Designing a minibinder for a SUKH-3 immunity protein

The target, a SUKH-3 immunity protein from Pseudomonadota: MNKLIELASKYGEIKRQEIKLSECLSAITNFGYLVSDGLISFLQEYNGLQGNHSAYKNNDAPSKYFYINPEKAILELYREQVESYEQITQCPLVPIGECDNGYIILMYGDGVIYGVFDECVYKYGQDIESCFDTLINGKEVAEIS

The starting binder, 78 residues long: NEKELIEQDFELRKKIRSALKHPEKHTLEEIRAVYEEGERFLESIDRKIEADPENHVAKVIRRYSLIFLGRMEFKFFN

Structure prediction before any mutation:
Amino acid sequence: MNKLIELASKYGEIKRQEIKLSECLSAITNFGYLVSDGLISFLQEYNGLQGNHSAYKNNDAPSKYFYINPEKAILELYREQVESYEQITQCPLVPIGECDNGYIILMYGDGVIYGVFDECVYKYGQDIESCFDTLINGKEVAEIS
Amino acid sequence: NEKELIEQDFELRKKIRSALKHPEKHTLEEIRAVYEEGERFLESIDRKIEADPENHVAKVIRRYSLIFLGRMEFKFFN
Repeated sequence: MNKLIELASKYGEIKRQEIKLSECLSAITNFGYLVSDGLISFLQEYNGLQGNHSAYKNNDAPSKYFYINPEKAILELYREQVESYEQITQCPLVPIGECDNGYIILMYGDGVIYGVFDECVYKYGQDIESCFDTLINGKEVAEIS
Repeated sequence: NEKELIEQDFELRKKIRSALKHPEKHTLEEIRAVYEEGERFLESIDRKIEADPENHVAKVIRRYSLIFLGRMEFKFFN
């Protein structure tokens, strides 16, 4: 959290909305997604986060918005679509947000953030902190689809 | 039913994706036929949402249909 906030403060565009965790977890379960201890820990720290990130590999382009809010992200795709991405990641996924002005849907999976669009799956790093570093700074992301 | 709708969505996306990614493998007539199929599907989706505004799957399909048909329009027609 502190490192993410420090990086984001350079852009003056990161803030946190208070979102009730119990309602968020209920929505996740109601839409057929699995709630893990890792997901709970992630949401305790990051649920309600929103701000801007650098455009992909182009710090000179206008910044793009992102947010972490599973209740909203879940509504942007259907469970069977996520199941197809799970075949690629080989772990359960939960929609947690969007980035790139809503073009990419963010997923939490086993301590990592993934991004998806249509049939494409991107892995943002090896742990949550590196994933946010990749996302916020517009760094190169691995396509694993 | 919902399974049928999802299968139609997946199959249509494959056709649109092929047209957008590999336009050289298709005639303009074939591309137009895929676009028109997409329009008919979107119309049926709109009717399903009108009949049941809580149909979550149909709402998601509508969003993606608009995105992909818009891409076809931009690339091939307007």

The target site includes a stretch from Ile74 to Gln81, with Tyr78 in a loop between the acidic Glu76 and Glu80. Nearby lie Phe31, strand residues Glu98, Tyr103, Ile105 and Phe117, and an acidic loop bearing Asp118 and Glu119. The binder meets this surface with its first and third helices.

All structures and binding outcomes here come from computational prediction, and none is measured. Each variant carries mutations in the binder and is compared with the template, the best design so far.

Problem 1. What happens when Val57 to Thr and Arg63 to Lys are made together in helix 3? Solution. Predicted affinity is about unchanged, and the template stays. Val57 packs against target Tyr78, whereas the more polar Thr only grazes it. Arg63 forms salt bridges with target Glu76 and Glu98; Lys keeps the first and adds a hydrogen bond to the Glu76 backbone. The two mutations could be neutral or could cancel.

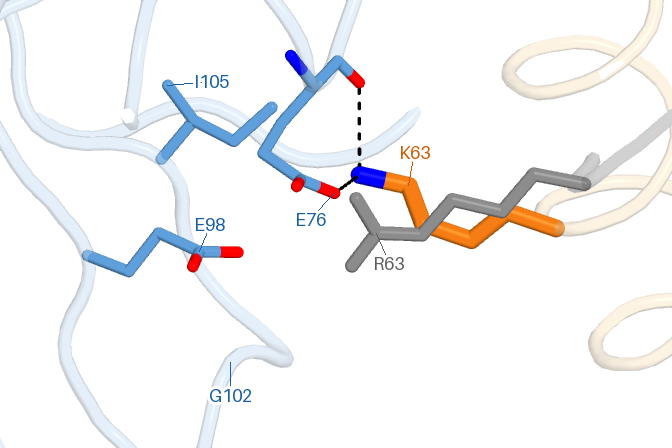
Arg63 to Lys near target Glu76 and Glu98, with the old side chain gray, the new one orange and target residues blue. Here and below, any dashes link polar atoms that lie close in one sampled model; the text goes by what most predictions agree on, which may be fewer bonds.

Problem 2. How does Ile6 to Lys, in helix 1, affect binding? Solution. The model sees little difference, so the template is kept. Like Ile, Lys packs against target Tyr78 and Glu80, and its amine adds a salt bridge to Glu80. A repulsion between binder Glu2 and Glu80 also disappears. The contacts look favorable and do not explain the lack of gain.

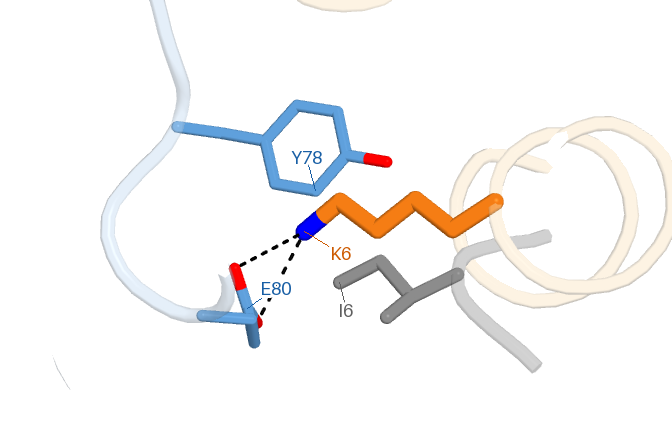
Ile6 to Lys beside target Tyr78 and Glu80.

Problem 3. What follows from Ile6 to Leu combined with Arg63 to Glu? Solution. Predicted affinity decreases, and the pair is dropped. The model cannot place this variant reliably, so only the old contacts can guide us. Leu is a mild change beside target Tyr78 and Glu80, but Glu63 puts a negative charge where Arg pairs with target Glu76 and Glu98. Repulsion is the likelier cause, though neither mutation is isolated.

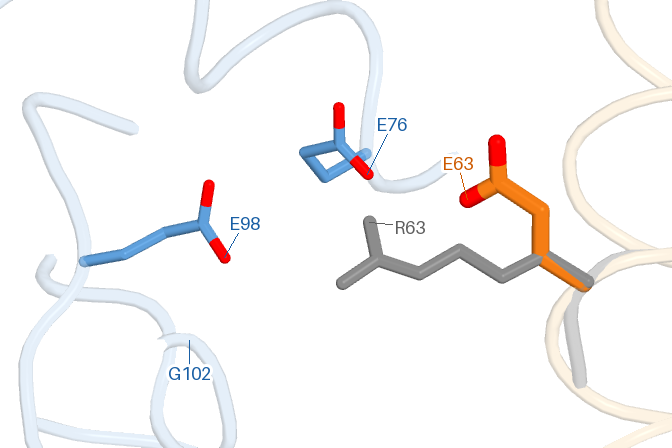
Arg63 to Glu, laid onto the template's pose, near target Glu76 and Glu98.

Problem 4. What does Arg63 to Lys do alone? Solution. Predicted affinity increases, and this variant becomes the template. Lys again gives up the salt bridge to target Glu98 but holds Glu76 by both side chain and backbone. Elsewhere, binder Ile61 now packs on target Tyr78, while binder Tyr64 loses its hydrogen bond to target Gln81. The shorter cation may fit Glu76 better, and Thr57 probably masked that benefit in variant 1.

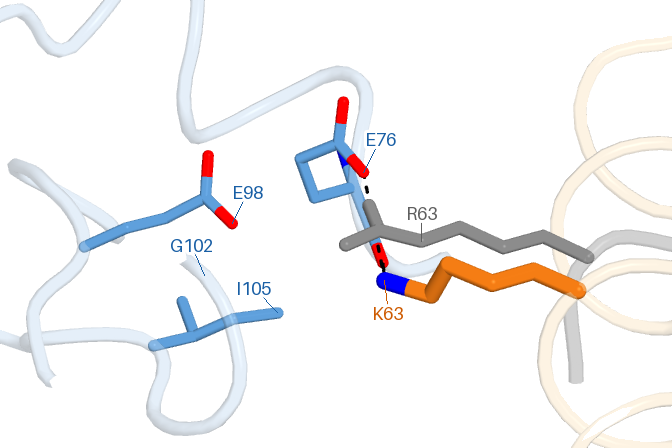
Arg63 to Lys with target Glu76, Glu98, Gly102 and Ile105.

Problem 5. How do Lys63 to Asp and Tyr64 to His fare together? Solution. They are expected to reduce affinity greatly and are discarded. No dependable pose emerges. In the template, Tyr64 only brushes target Glu76, Gln81 and Ile105, while Lys63 forms a salt bridge with Glu76. An Asp facing that acid plausibly repels it, although His64 may share the blame.

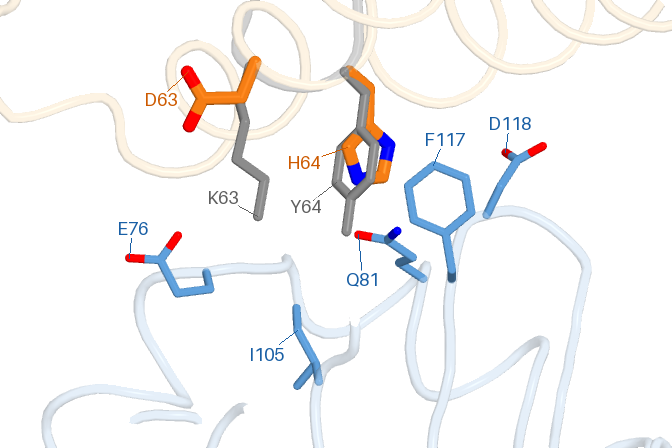
Lys63 to Asp and Tyr64 to His, laid onto the template's pose, near target Glu76, Gln81 and Ile105.

Problem 6. What does Ile6 to Lys do in the template that carries Lys63? Solution. The variant is less likely to bind, by the model, and is set aside. Lys6 again keeps the packing and adds a salt bridge to target Glu80, and binder Lys63 gains one to target Glu98. However, binder Val57 and Ile61 stop packing on target Tyr78, and Lys63 loses its backbone hydrogen bond to Glu76. These losses in helix 3 seem to outweigh the new charge pairs.

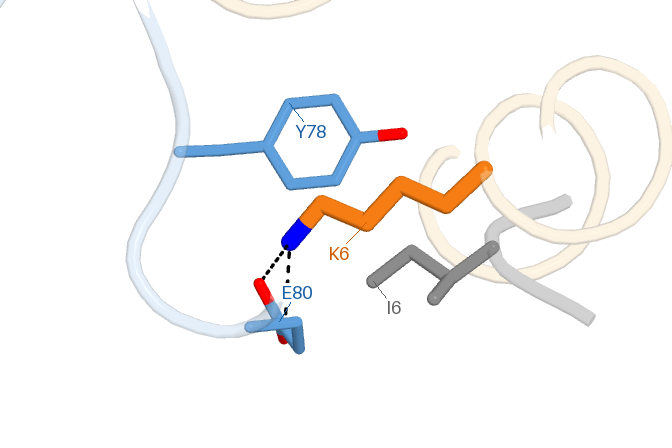
Ile6 to Lys next to target Tyr78 and Glu80.

Problem 7. What is the effect of Lys14 to Ala in helix 1 with Lys59 to Arg in helix 3? Solution. The pair is expected to enhance affinity, and both mutations enter the template. Neither position touches the target consistently, before or after, and binder Ile61 loses its packing on target Tyr78. The contacts do not explain the gain. Ala favors helices, so an effect on the binder's fold is possible, but untested.

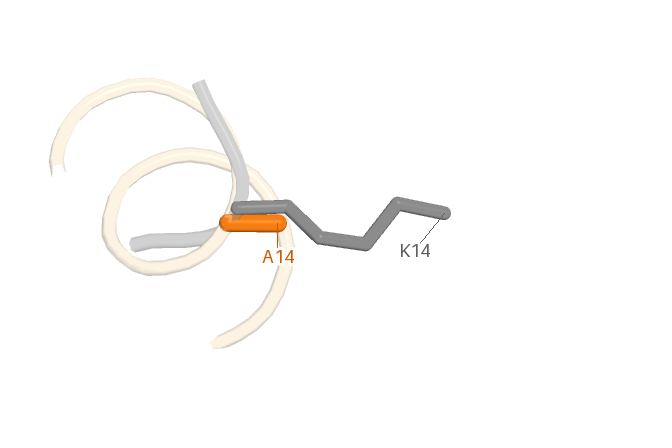
Lys14 to Ala, with no target residue close enough to be drawn.

Problem 8. What comes of Lys63 to Glu together with Phe68 to Leu? Solution. Predicted affinity decreases sharply, so the template stands. The model finds no convincing placement. Glu removes the cation that pairs with target Glu76, and Leu removes the ring that rests on target Phe117 and Asp118. All three variants with an acid at position 63 lose ground, which suggests repulsion, though each carries a second mutation.

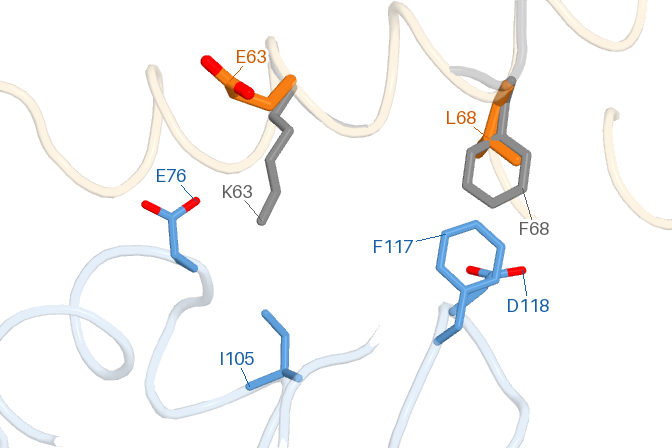
Lys63 to Glu and Phe68 to Leu, laid onto the template's pose, near target Glu76, Phe117 and Asp118.

Problem 9. How does the binder respond to Arg17 to Phe and Arg71 to Gln? Solution. By the model it is far less likely to bind, and neither mutation is kept. Its pose is uncertain. Arg17 in helix 1 forms salt bridges with target Asp118 and Glu119, which Phe cannot do, and Arg71 in helix 3 lies against target Phe117. Losing the charge pairs is a plausible cause, but the two effects cannot be separated.

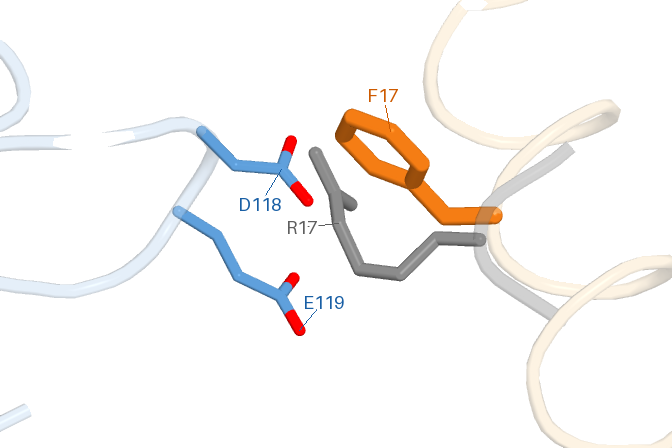
Arg17 to Phe beside target Asp118 and Glu119.

Problem 10. What does His56 to Val do in helix 3? Solution. It is expected to reduce affinity, and His stays. His56 packs on target Phe31 and Leu75 and hydrogen bonds to the backbone of target Leu77. Val retains only the Leu75 contact. This position appears to need both reach and a polar group.

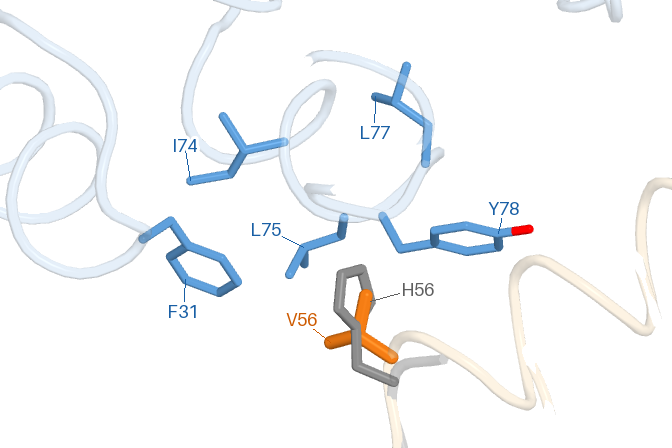
His56 to Val among target Phe31, Leu75 and Leu77.

Problem 11. How does Lys21 to Arg, in helix 1, compare with the template? Solution. Predicted affinity holds level, and Lys is retained. Both residues form a salt bridge with target Glu119, and Arg also packs against it. Either cation seems to serve here.

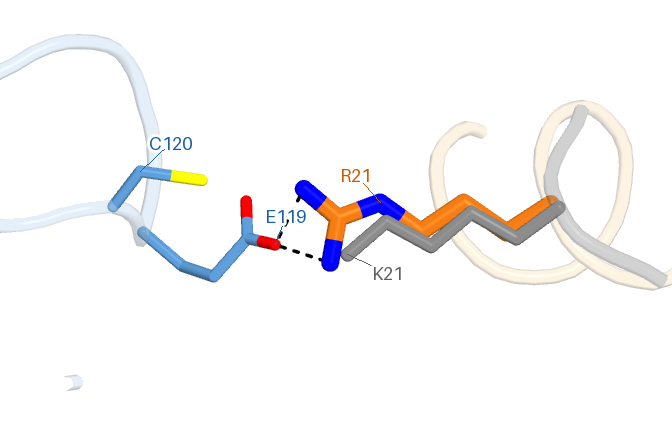
Lys21 to Arg near target Glu119 and Cys120.

Problem 12. What if a hydroxyl moves between rings, through Tyr64 to Phe and Phe68 to Tyr? Solution. The variant is about as likely to bind, by the model, and the template stays. Position 64 touches the target only lightly with either ring. Tyr68 gains a hydrogen bond to target Asp118 but leaves target Phe117. Binder Arg13 also loses its salt bridge to Asp118, and binder Arg71 its packing on Phe117. Gain and losses may balance.

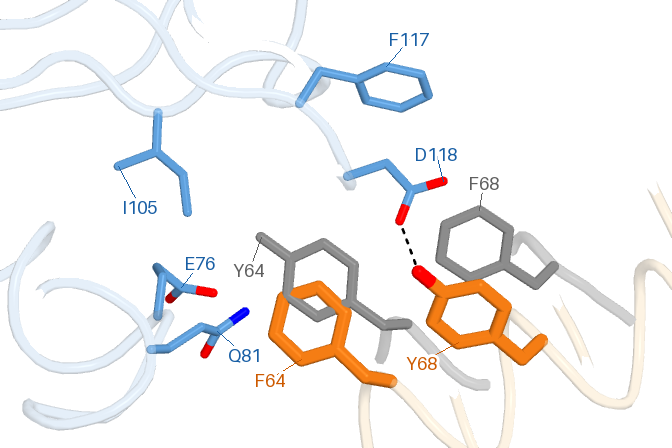
Tyr64 to Phe and Phe68 to Tyr near target Gln81, Phe117 and Asp118.

Problem 13. What is the result of Asp9 to Met, in helix 1? Solution. A large decrease in predicted affinity rules it out. Asp9 hydrogen bonds to target Tyr78, and with Met the model settles on no reliable pose. A carboxylate is a good acceptor for a tyrosine hydroxyl, and the longer, nonpolar Met presumably cannot replace it.

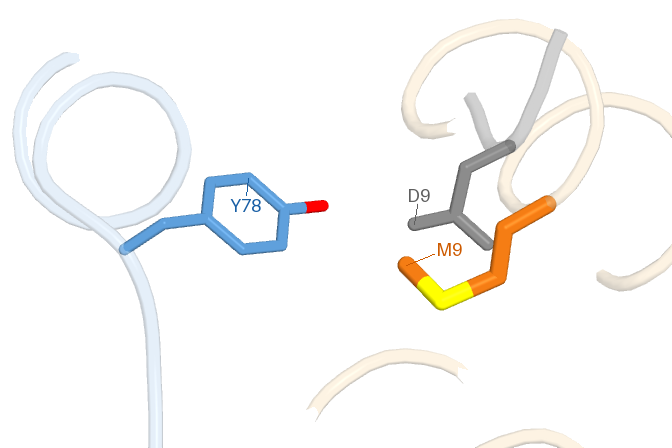
Asp9 to Met beside target Tyr78.

Problem 14. What changes with Ile61 to Leu, in helix 3? Solution. Predicted affinity decreases, and the mutation is not adopted. Leu packs on target Tyr78, which Ile only skims, and binder Tyr64 regains its hydrogen bond to target Gln81. But binder Asp9 and Phe10 lose their hold on Tyr78. Leu may crowd the ring away from these helix 1 partners.

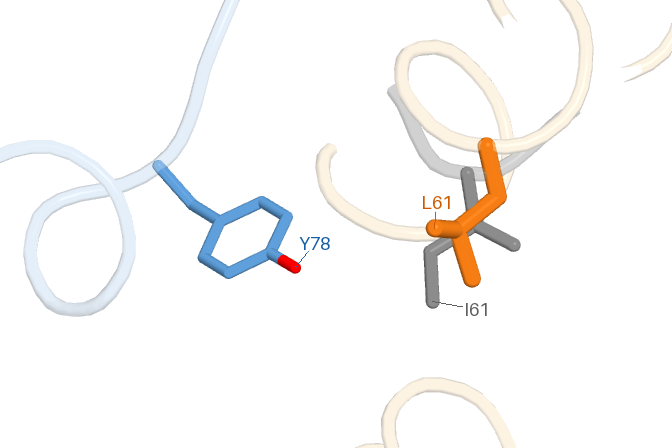
Ile61 to Leu next to target Tyr78.

Problem 15. How does Phe10 to Tyr, in helix 1, fare? Solution. The model rates it less likely to bind, so Phe remains. Both rings pack on target Tyr78, and the added hydroxyl gains no hydrogen bond to the target. Binder His56 loses contact with target Phe31. A small shift in pose may be responsible, but the contacts say little more.

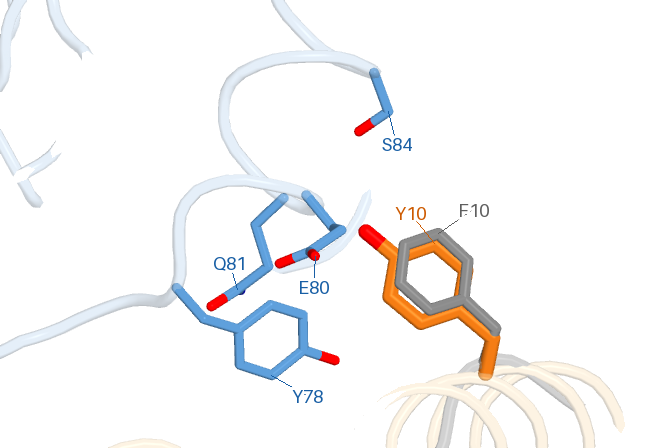
Phe10 to Tyr near target Tyr78, Glu80, Gln81 and Ser84.

Problem 16. What happens with Asp9 to Ser? Solution. It is expected to reduce affinity greatly, and Asp stays. Ser makes no lasting contact with the target, so the hydrogen bond to Tyr78 is gone. Binder Phe10 also leaves Tyr78, and binder Lys21 parts from target Glu119, though binder Tyr64 bonds to target Gln81. Taken with Met9, this suggests that Asp's length and carboxylate help anchor helix 1.

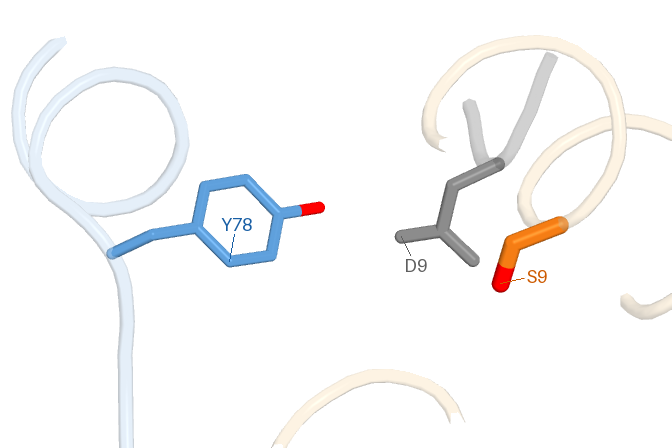
Asp9 to Ser beside target Tyr78.

Problem 17. What do Ile6 to Lys and Ile61 to Ala do together? Solution. Predicted affinity increases, and the variant becomes the template. Lys6 keeps the packing and pairs with target Glu80, while Ala61, like Ile, only grazes target Tyr78. Binder Asp9 now packs on Tyr78, binder Val57 forms a backbone hydrogen bond with it, and binder Phe10 reaches target Gln81. The Glu2 repulsion goes, as do the salt bridges of binder Arg13 and Lys21. Since Lys6 alone did not help earlier templates, Ala61 may give Tyr78 room to settle, but neither mutation can take sole credit.

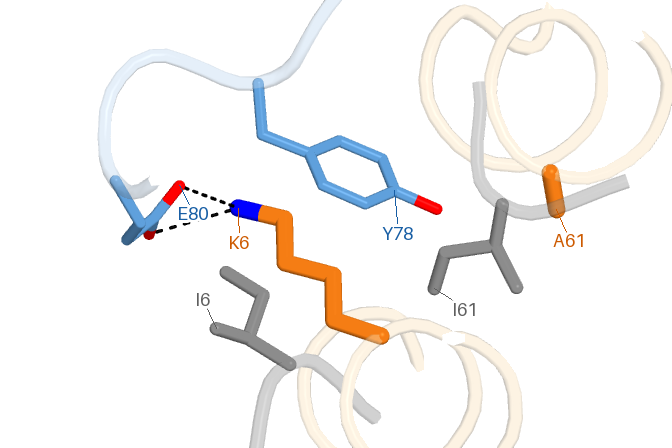
Ile6 to Lys and Ile61 to Ala around target Tyr78 and Glu80.

Variant 17 is the best design overall, with a confidently modelled interface and much higher predicted affinity than the start. It carries Lys6, Ala14, Arg59, Ala61 and Lys63.

Its sequence: NEKELKEQDFELRAKIRSALKHPEKHTLEEIRAVYEEGERFLESIDRKIEADPENHVARVARKYSLIFLGRMEFKFFN

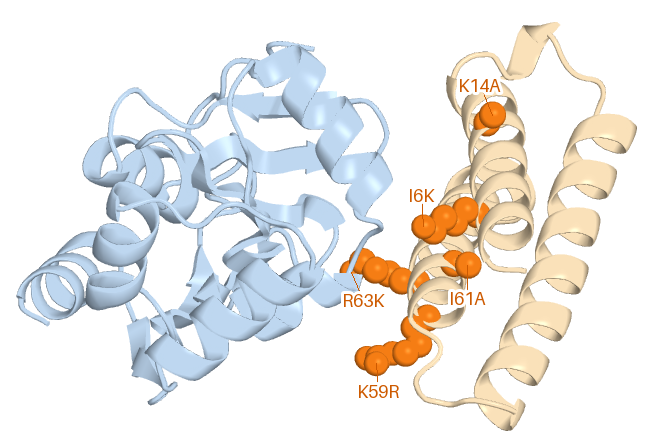
The final complex, with the target pale blue, the binder pale orange and side chains that differ from the start as orange spheres.

The predictions favor a binder that surrounds target Tyr78, with Asp9 supplying a hydrogen bond and Phe10, Val57 and Val60 supplying nonpolar packing. They favor His56 against target Leu75 and the neighboring backbone, and cations facing the target's acids: Lys63 at Glu76 and Glu98, Arg17 at Asp118 and Glu119, and Lys6 at Glu80, which helps only in the variant with Ala61. Binder Ile67, Phe68 and Arg71 cover the patch formed by target Tyr103, Phe117 and Asp118, though none is tested alone.

The predictions disfavor replacing Asp9 or His56, placing Tyr at position 10 or Leu at 61, and, judging from paired mutations, putting an acid at 63 or removing Arg17 and Arg71. Above all, they favor keeping the contacts around Tyr78 intact over adding a salt bridge at their expense.